Mutations in a minibinder against a DUF2187 domain-containing protein

The binder covered an exposed β-strand and the neighbouring helices and loop of its target, a DUF2187 domain-containing protein from Planococcaceae. All structures and binding changes described here were predicted computationally, and none was observed in an experiment.

Target sequence: MKSYRVEFCFDQGNTIVHEIKAVDKASVLSNIPTNGTFEFTNEKTGNIYRITVNLVKYILVSELEAE

Starting 94-residue binder: MKLYKIEAKDGWILIDLPDGSLLIVLAANAKSVTYRNAKEGKIERGIIETTLKSGEKIIVILDFVYDKKDDALNITIWFEEQPNEKRTFKLLLN

This is the structural model for those sequences.
Amino acid sequence: MKSYRVEFCFDQGNTIVHEIKAVDKASVLSNIPTNGTFEFTNEKTGNIYRITVNLVKYILVSELEAE
Amino acid sequence: MKLYKIEAKDGWILIDLPDGSLLIVLAANAKSVTYRNAKEGKIERGIIETTLKSGEKIIVILDFVYDKKDDALNITIWFEEQPNEKRTFKLLLN
């Protein structure tokens, strides 16, 4: 399992950052629906986010360095 | 020479960046009403600026043109530094 930084970018530079553990970048994409909404909890803060996918301008996925 | 891979899949435009990052663009759903209201033939431009792990800035340009006949967005995408390597995709808006 690798850790991926997933940045959801909205209008005006508003972003939400989520960390997803997956085997590869393609697996990260399969966790994100192409329509509707999805929810996740930031494990570090406990905050719950509901993302309306069609409001997202773009998503950036990058691999985080392993420790 | 930089190698970029751009593809359209399931309502996404997927752009593999040289540092292994994946840039994903969902242009159709979030902006579909705005683009349908635009005058036919008018180009709406999106600009995405991101920074590779090396510190290099990558600028991706997207031109959206509404196709009233097909109720679709024609999206032309290229990297600013490679203006001769444009690619066009059609996304249906239902």

The binder's third strand initially paired with the target strand through backbone hydrogen bonds to target Ile59 and Val61, while its second strand lay against target Leu29. Each step was compared with the parent sequence, the best design up to that point. Residues belong to the binder unless assigned to the target.

Step 1. Asparagine was introduced in place of Leu14, a second-strand residue resting on target Leu29. In simulations of the complex, the variant was predicted to bind less favorably than the parent sequence and was discarded. It could not be placed reliably on the target. A polar amide was probably a poor partner for the hydrocarbon side chain of target Leu29.

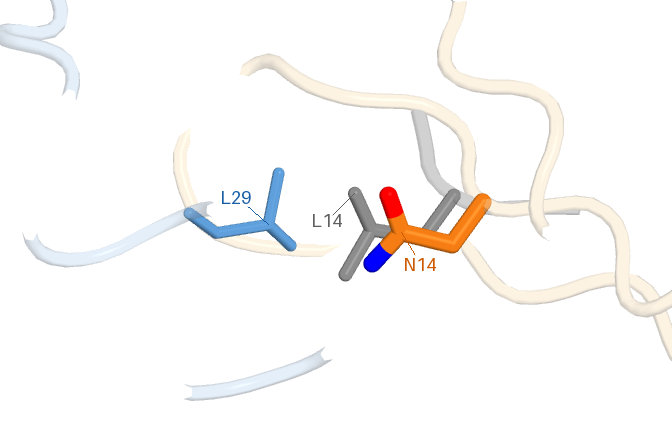
Asparagine (orange) in place of Leu14 (gray), with target Leu29 (blue). Throughout, dashed lines are the polar contacts of just the one model drawn; the description keeps to bonds found in a majority of the models.

Step 2. This variant carried phenylalanine in place of Leu22, arginine in place of Ile24 and leucine in place of Ala30. Leu22 and Ile24 made the backbone pairing, their side chains meeting target Lys25 and target Leu29 and Ile59, respectively; Ala30, in a loop, had no lasting contact. The combination was judged a loss for predicted binding and was dropped. No dependable binding geometry emerged. A charge among nonpolar side chains at position 24 was a plausible cause, though not an isolated one.

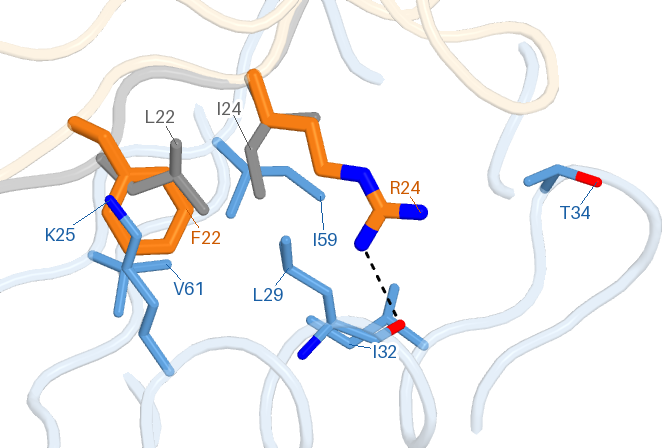
Arginine in place of Ile24 and phenylalanine in place of Leu22, with target Lys25, Leu29, Ile59 and Val61.

Step 3. Aspartate was introduced in place of Leu23, with glutamate in place of Leu26 and histidine in place of Asn29. The original residues lay against target Tyr58 and Leu60, target Val53 and target Asn54, respectively. In our computational screen, the set was predicted to weaken binding and was rejected. The arrangement of the complex became uncertain, perhaps because two carboxylates, which are costly to remove from water, had replaced hydrophobic contacts.

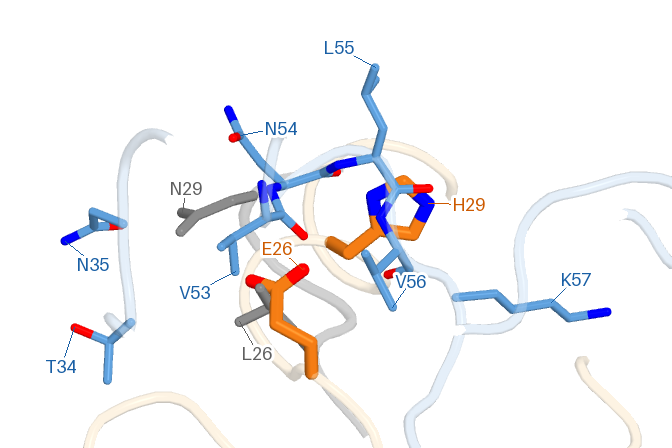
Histidine in place of Asn29 and glutamate in place of Leu26, overlaid on the parent's pose, with target Thr34, Val53 and Asn54.

Step 4. The mutations were asparagine in place of Asp10, asparagine in place of Leu22 and leucine in place of Ile24. Asp10 grazed target Thr34 from a loop, and the other two paired with the target strand. Following these mutations, the modelled complex was less stable, and the parent sequence stood. Again, no reliable placement was found. Both strand substitutions lowered β-sheet propensity, which may have loosened the pairing.

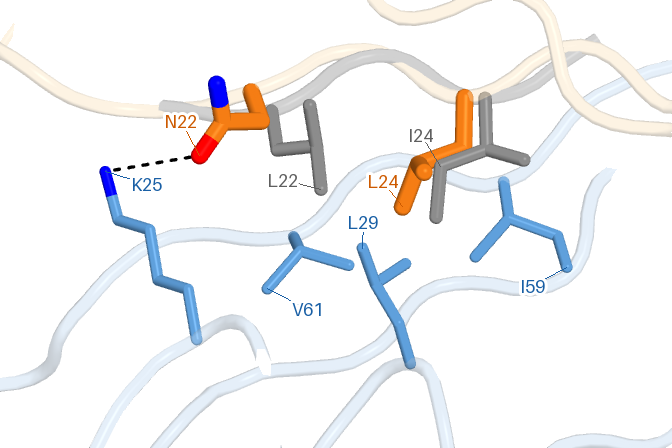
Leucine in place of Ile24 and asparagine in place of Leu22, with target Lys25, Leu29, Ile59 and Val61.

Step 5. Valine was tested in place of Phe79, which lay in the seventh strand without consistent target contact. In simulations, the variant was predicted to bind more favorably, and it became the parent sequence. Val79 also lacked such contact, and a hydrogen bond from Lys53 to the backbone of target Glu63 disappeared, so the contacts did not explain the gain.

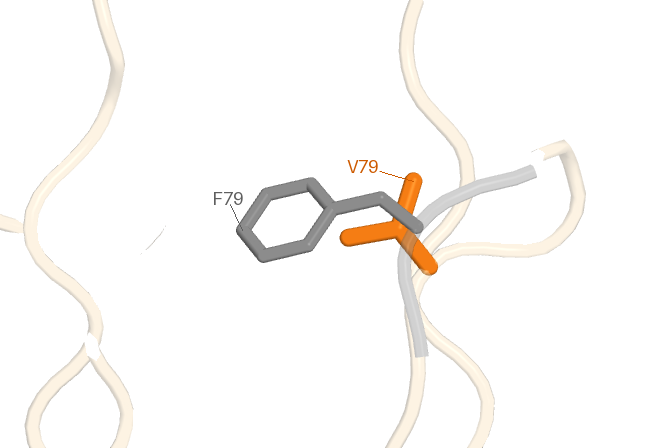
Valine in place of Phe79, with no target residue near enough to be drawn.

Step 6. This step combined proline in place of Leu17, proline in place of Ile48 and tyrosine in place of Glu49, all in strands. Leu17 brushed target Leu60; Ile48 rested on target Tyr58, which Glu49 only skimmed. The result was a large loss for predicted binding, and the variant was set aside. Its position on the target was unresolved. Proline cannot donate a backbone hydrogen bond, so two of them probably damaged the binder's sheet.

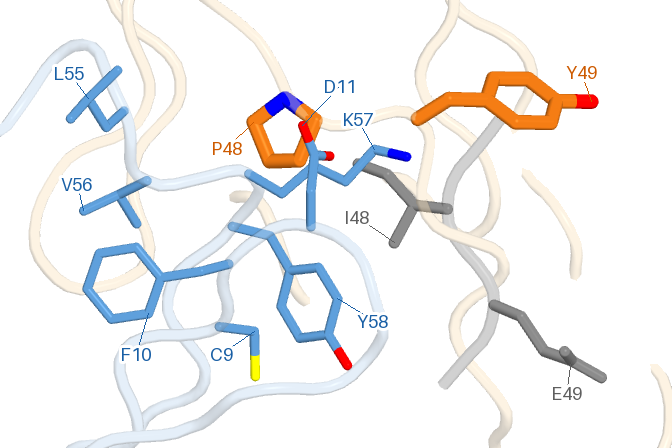
Proline in place of Ile48 and tyrosine in place of Glu49, overlaid on the parent's pose, with target Lys57 and Tyr58.

Step 7. Phenylalanine was introduced in place of Leu17, which had marginal contact with target Leu60. It was predicted to leave binding about unchanged and was not retained. Phe17 made no persistent contact, suggesting a peripheral position. Hydrogen bonds gained from Thr50 to target Tyr58 and from Lys53 to the backbone of target Glu63 brought no net benefit.

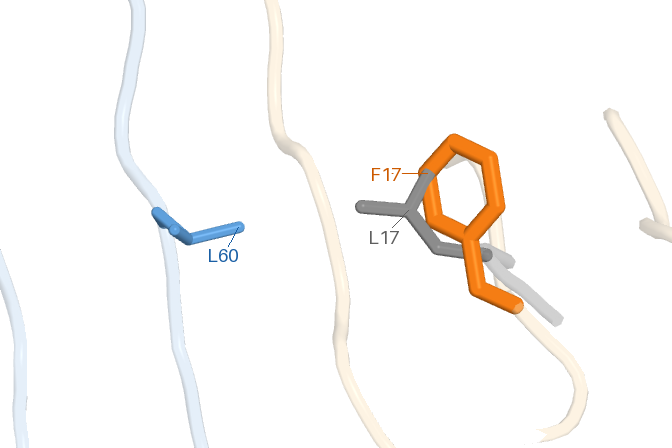
Phenylalanine in place of Leu17, with target Leu60.

Step 8. The variant had arginine in place of Lys9, isoleucine in place of Thr50 and arginine in place of Lys57. Of these strand residues, only Thr50 reached the target, lightly, at Tyr58 and Leu60. Following the mutations, the modelled complex was far more stable, and all three entered the parent sequence.

The binder shifted on the target. Arg9 grazed target Ala26, Ile50 had no lasting contact, and Arg57 formed a backbone hydrogen bond with target Lys57, against which Glu56 and Ile58 now settled. Leu26 gained target Asn54, while Leu23, Ile24 and Ile48 lost side-chain contacts with target Leu60, Ile59 and Tyr58, respectively. The repositioning probably underlay the gain, which could not be assigned to one mutation.

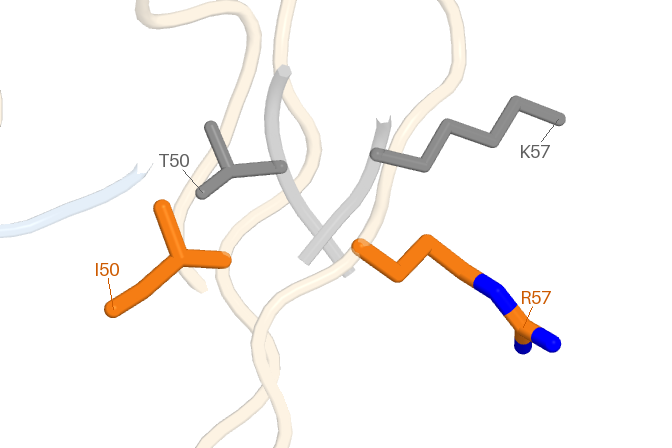
Isoleucine in place of Thr50 and arginine in place of Lys57, with the earlier binder overlaid on the new pose and no target residue near enough to be drawn.

Step 9. The mutations were proline in place of Leu14, methionine in place of Leu23 and aspartate in place of Glu56, residues that rested on target Leu29, Tyr58 and Lys57, respectively. The variant was computed to bind less favorably and was discarded. Met23 kept its partner, but Pro14 lost target Leu29, and Asp56 sat near the like charge of target Asp11. A salt bridge between Asp16 and target Lys25 also vanished. As in step 1, removing Leu14 may have been costly.

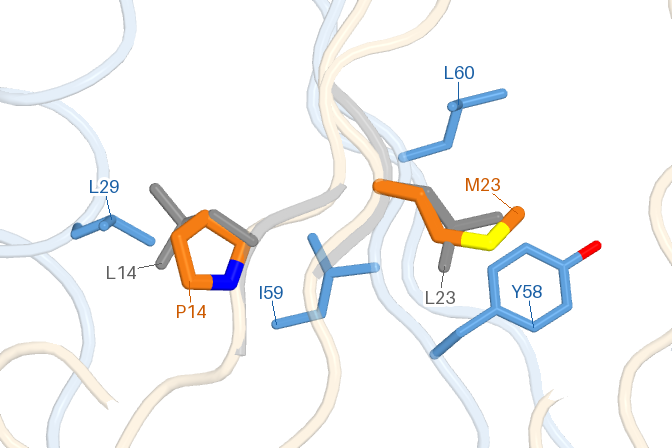
Methionine in place of Leu23 and proline in place of Leu14, with target Leu29 and Tyr58.

Step 10. Proline was introduced in place of Leu3, a loop residue without regular target contact, and glutamine in place of Gly20, whose backbone hydrogen-bonded to target Lys25. The pair counted as a gain for predicted binding and was carried forward. Pro3 stayed clear of the target, Gln20 kept the backbone bond, and Gln82 switched its hydrogen bond from target Tyr58 to the backbone of target Gly13. These small changes offered no clear explanation, although both mutations could have stiffened the binder.

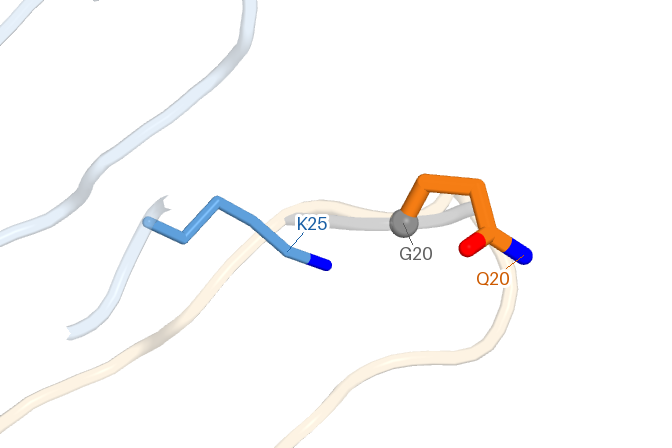
Glutamine in place of Gly20, with target Lys25.

Step 11. This variant carried phenylalanine in place of Leu26, leucine in place of Glu81 and lysine in place of Arg87. Leu26 lay against target Thr34 and Val53, Glu81 formed a salt bridge from a loop to target Lys57, and Arg87 had no stable contact. The screen predicted much weaker binding, and the set was rejected. Phe26 additionally reached target Ile32, Val56 and Ile59, and Lys87 skimmed target Leu60. Leu81 met target Tyr58 and made a backbone bond to target Lys57, whose salt bridge passed to Glu56. Val79 lost the contact it had acquired with target Tyr58. Crowding by the ring or loss of the Glu81 charge may have outweighed the added contacts.

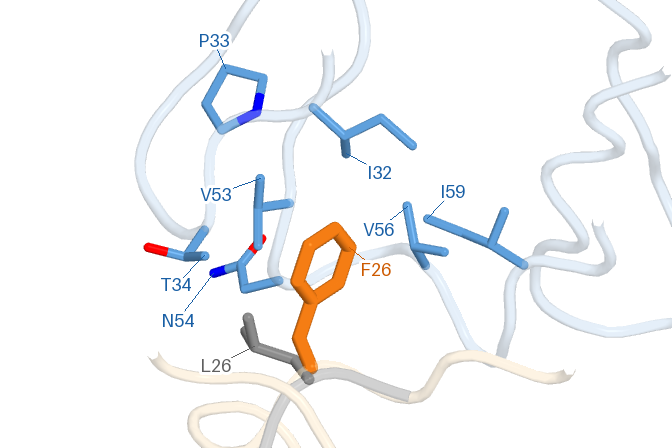
Phenylalanine in place of Leu26, with target Ile32, Thr34, Val53, Val56 and Ile59.

Step 12. Aspartate was tested in place of Ser21, with glutamate in place of Leu52. Ser21 lightly contacted target Lys25 and Leu60 through Ser62, and Leu52 grazed target Lys57. Afterwards the modelled complex was far less stable, and neither mutation was kept. Glu52 had no lasting contact. Asp21 formed a salt bridge with target Lys25 and bonded to the backbone of target Glu63, but lay near that residue's negative charge. The binder moved, Leu23 now pairing with target Val61, and Asp16, Gln20 and Leu22 all lost contacts with target Lys25. The new salt bridge apparently could not offset this altered register.

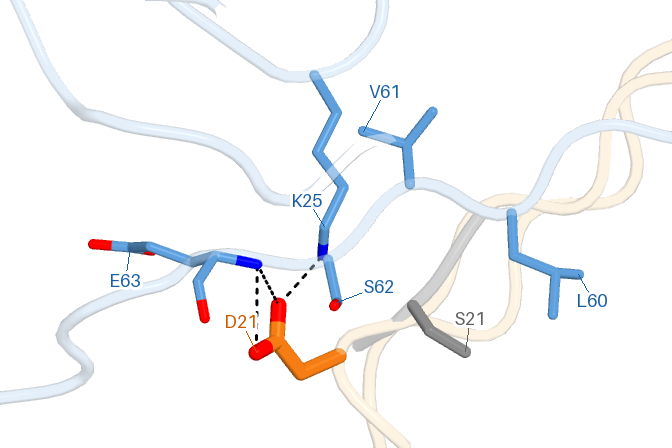
Aspartate in place of Ser21, with target Lys25, Val61 and Glu63.

Step 13. Tryptophan was introduced in place of Leu23, which rested on target Tyr58. In simulations, this variant was predicted to bind far less favorably and was dropped. Trp23 touched both target Tyr58 and Leu60, but Val79 lost target Tyr58 and Gln82 lost its bond to target Gly13. The bulky indole probably displaced other parts of the binder.

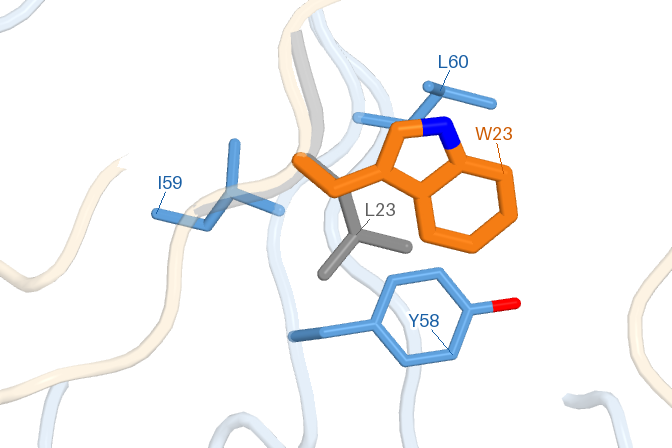
Tryptophan in place of Leu23, with target Tyr58 and Leu60.

Step 14. Valine was tested in place of Ile58, a sixth-strand residue lying against target Lys57 and Tyr58. The mutation was essentially neutral for predicted binding, and the parent sequence stood. Val58 kept both contacts, while Leu23 gained target Leu60 and Leu52 gained target Lys57. Either β-branched side chain appeared sufficient.

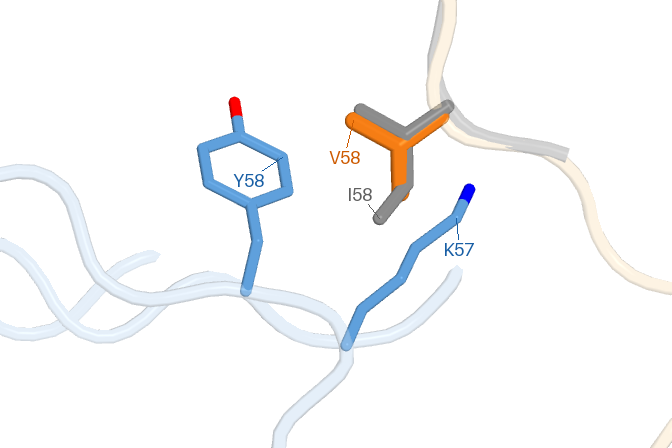
Valine in place of Ile58, with target Lys57 and Tyr58.

Step 15. Arginine was introduced in place of Glu56, which leaned on target Lys57. The screen predicted little change in binding, and the mutation was not adopted. Arg56 preserved that contact and added a salt bridge to target Asp11. With opposite charges on these two target residues, attraction to one may have been offset by proximity to the other.

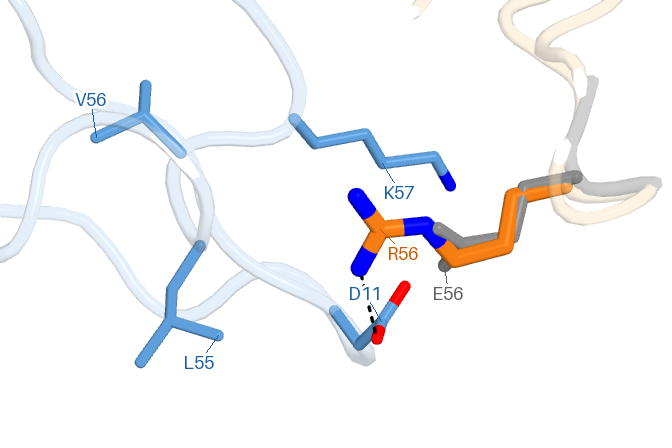
Arginine in place of Glu56, with target Asp11 and Lys57.

Step 16. The variant had threonine in place of Leu14, proline in place of Leu26 and aspartate in place of Glu81. The leucines covered target Leu29 and target Thr34 and Val53, respectively, and Glu81 was paired with target Lys57. Following these mutations, the modelled complex was much less stable, and they were discarded. Asp81 kept the salt bridge and Trp12 gained target Pro33, but Thr14 and Pro26 only skimmed their partners. Thinner hydrophobic packing and a strand proline were the likely causes.

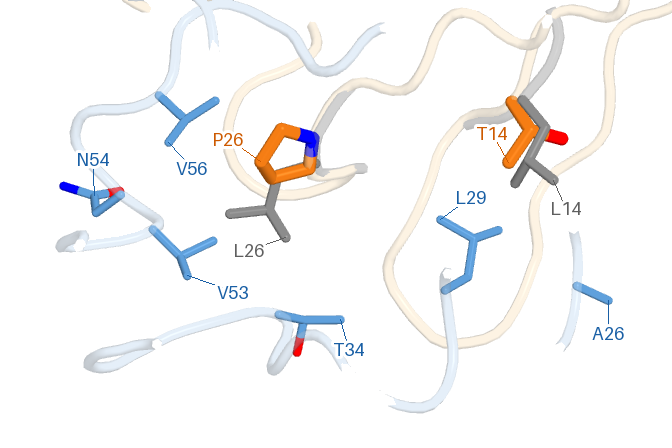
Proline in place of Leu26 and threonine in place of Leu14, with target Leu29, Thr34 and Val53.

Step 17. The mutations were lysine in place of Arg57, which by now only grazed target Lys57, and arginine in place of Glu85, a loop residue near the like charge of target Glu7. The variant was computed to bind about as favorably as the parent sequence and was not retained. The binder's Lys57 kept the light contact, and Gln82 switched back to target Tyr58. Arg85 lay near target Arg5, so one repulsion seemed to have replaced another.

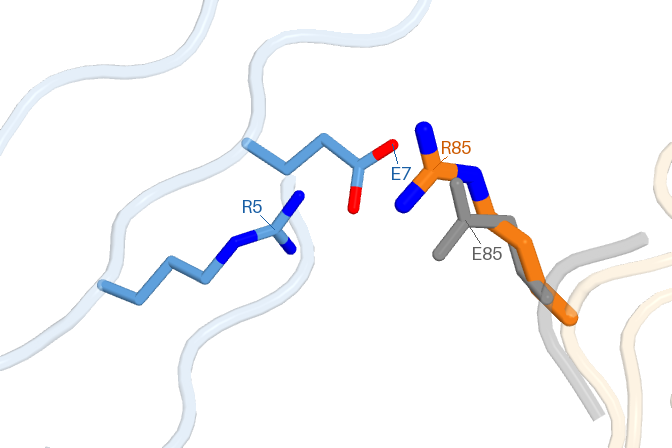
Arginine in place of Glu85, with target Arg5 and Glu7.

Step 18. Arginine was introduced both in place of Trp12, which covered target Leu29, Ile32, Thr34 and Ile59, and in place of Ser21, which brushed target Lys25 and Leu60 through Ser62. The pair made no appreciable difference to predicted binding and was not kept. Arg12 still lay against target Leu29 and Thr34 and hydrogen-bonded to the backbone of target Leu29 and Ile32, while Arg21 rested on target Leu60 and Ser62. Arginine's long aliphatic stem and polar tip may have compensated for the missing ring, though Arg21 could also have contributed.

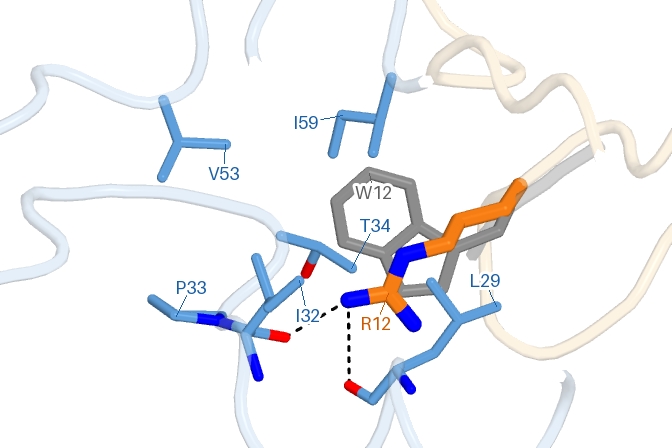
Arginine in place of Trp12, with target Leu29, Ile32, Thr34 and Ile59.

The best design was the product of step 10, carrying Pro3, Arg9, Gln20, Ile50, Arg57 and Val79. It was predicted to bind far better than the starting binder, with a confidently modelled interface.

Final binder: MKPYKIEARDGWILIDLPDQSLLIVLAANAKSVTYRNAKEGKIERGIIEITLKSGERIIVILDFVYDKKDDALNITIWVEEQPNEKRTFKLLLN

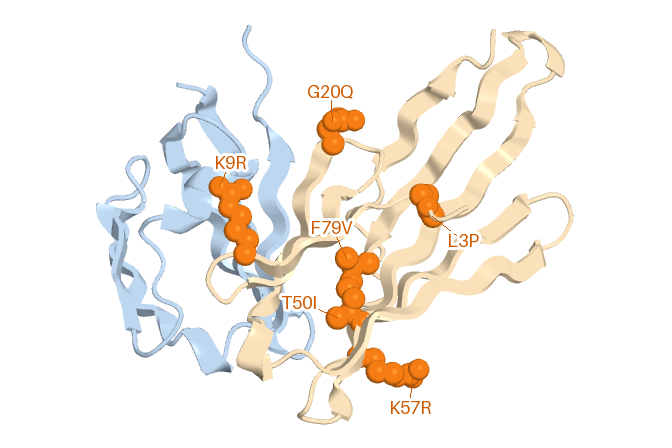
The final complex, with the target pale blue, the binder pale orange and side chains that differ from the start as orange spheres.

Overall, the predictions favored a binder strand paired in register with target Ile59 and Val61 through positions 24 and 22. They favored medium-sized aliphatic side chains at positions 14, 22 and 24 against target Leu29 and Lys25, at 26 against target Thr34 and Val53, and at 23, 58 and 79 around target Tyr58, which Val25 also met. The best design had acidic residues at 16 and 81 opposite target Lys25 and Lys57. Position 12 accommodated tryptophan or, alongside Arg21, arginine, and charge reversal at 56, or at 85 alongside the binder's Lys57, brought no predicted benefit.

The predictions disfavored asparagine at 14 and tryptophan at 23, each tested alone. Combined mutations also argued against prolines within strands and against acidic or other polar residues along the pairing strand's hydrophobic positions. Extra contacts or salt bridges did not in themselves improve predicted binding, particularly when existing ones were displaced.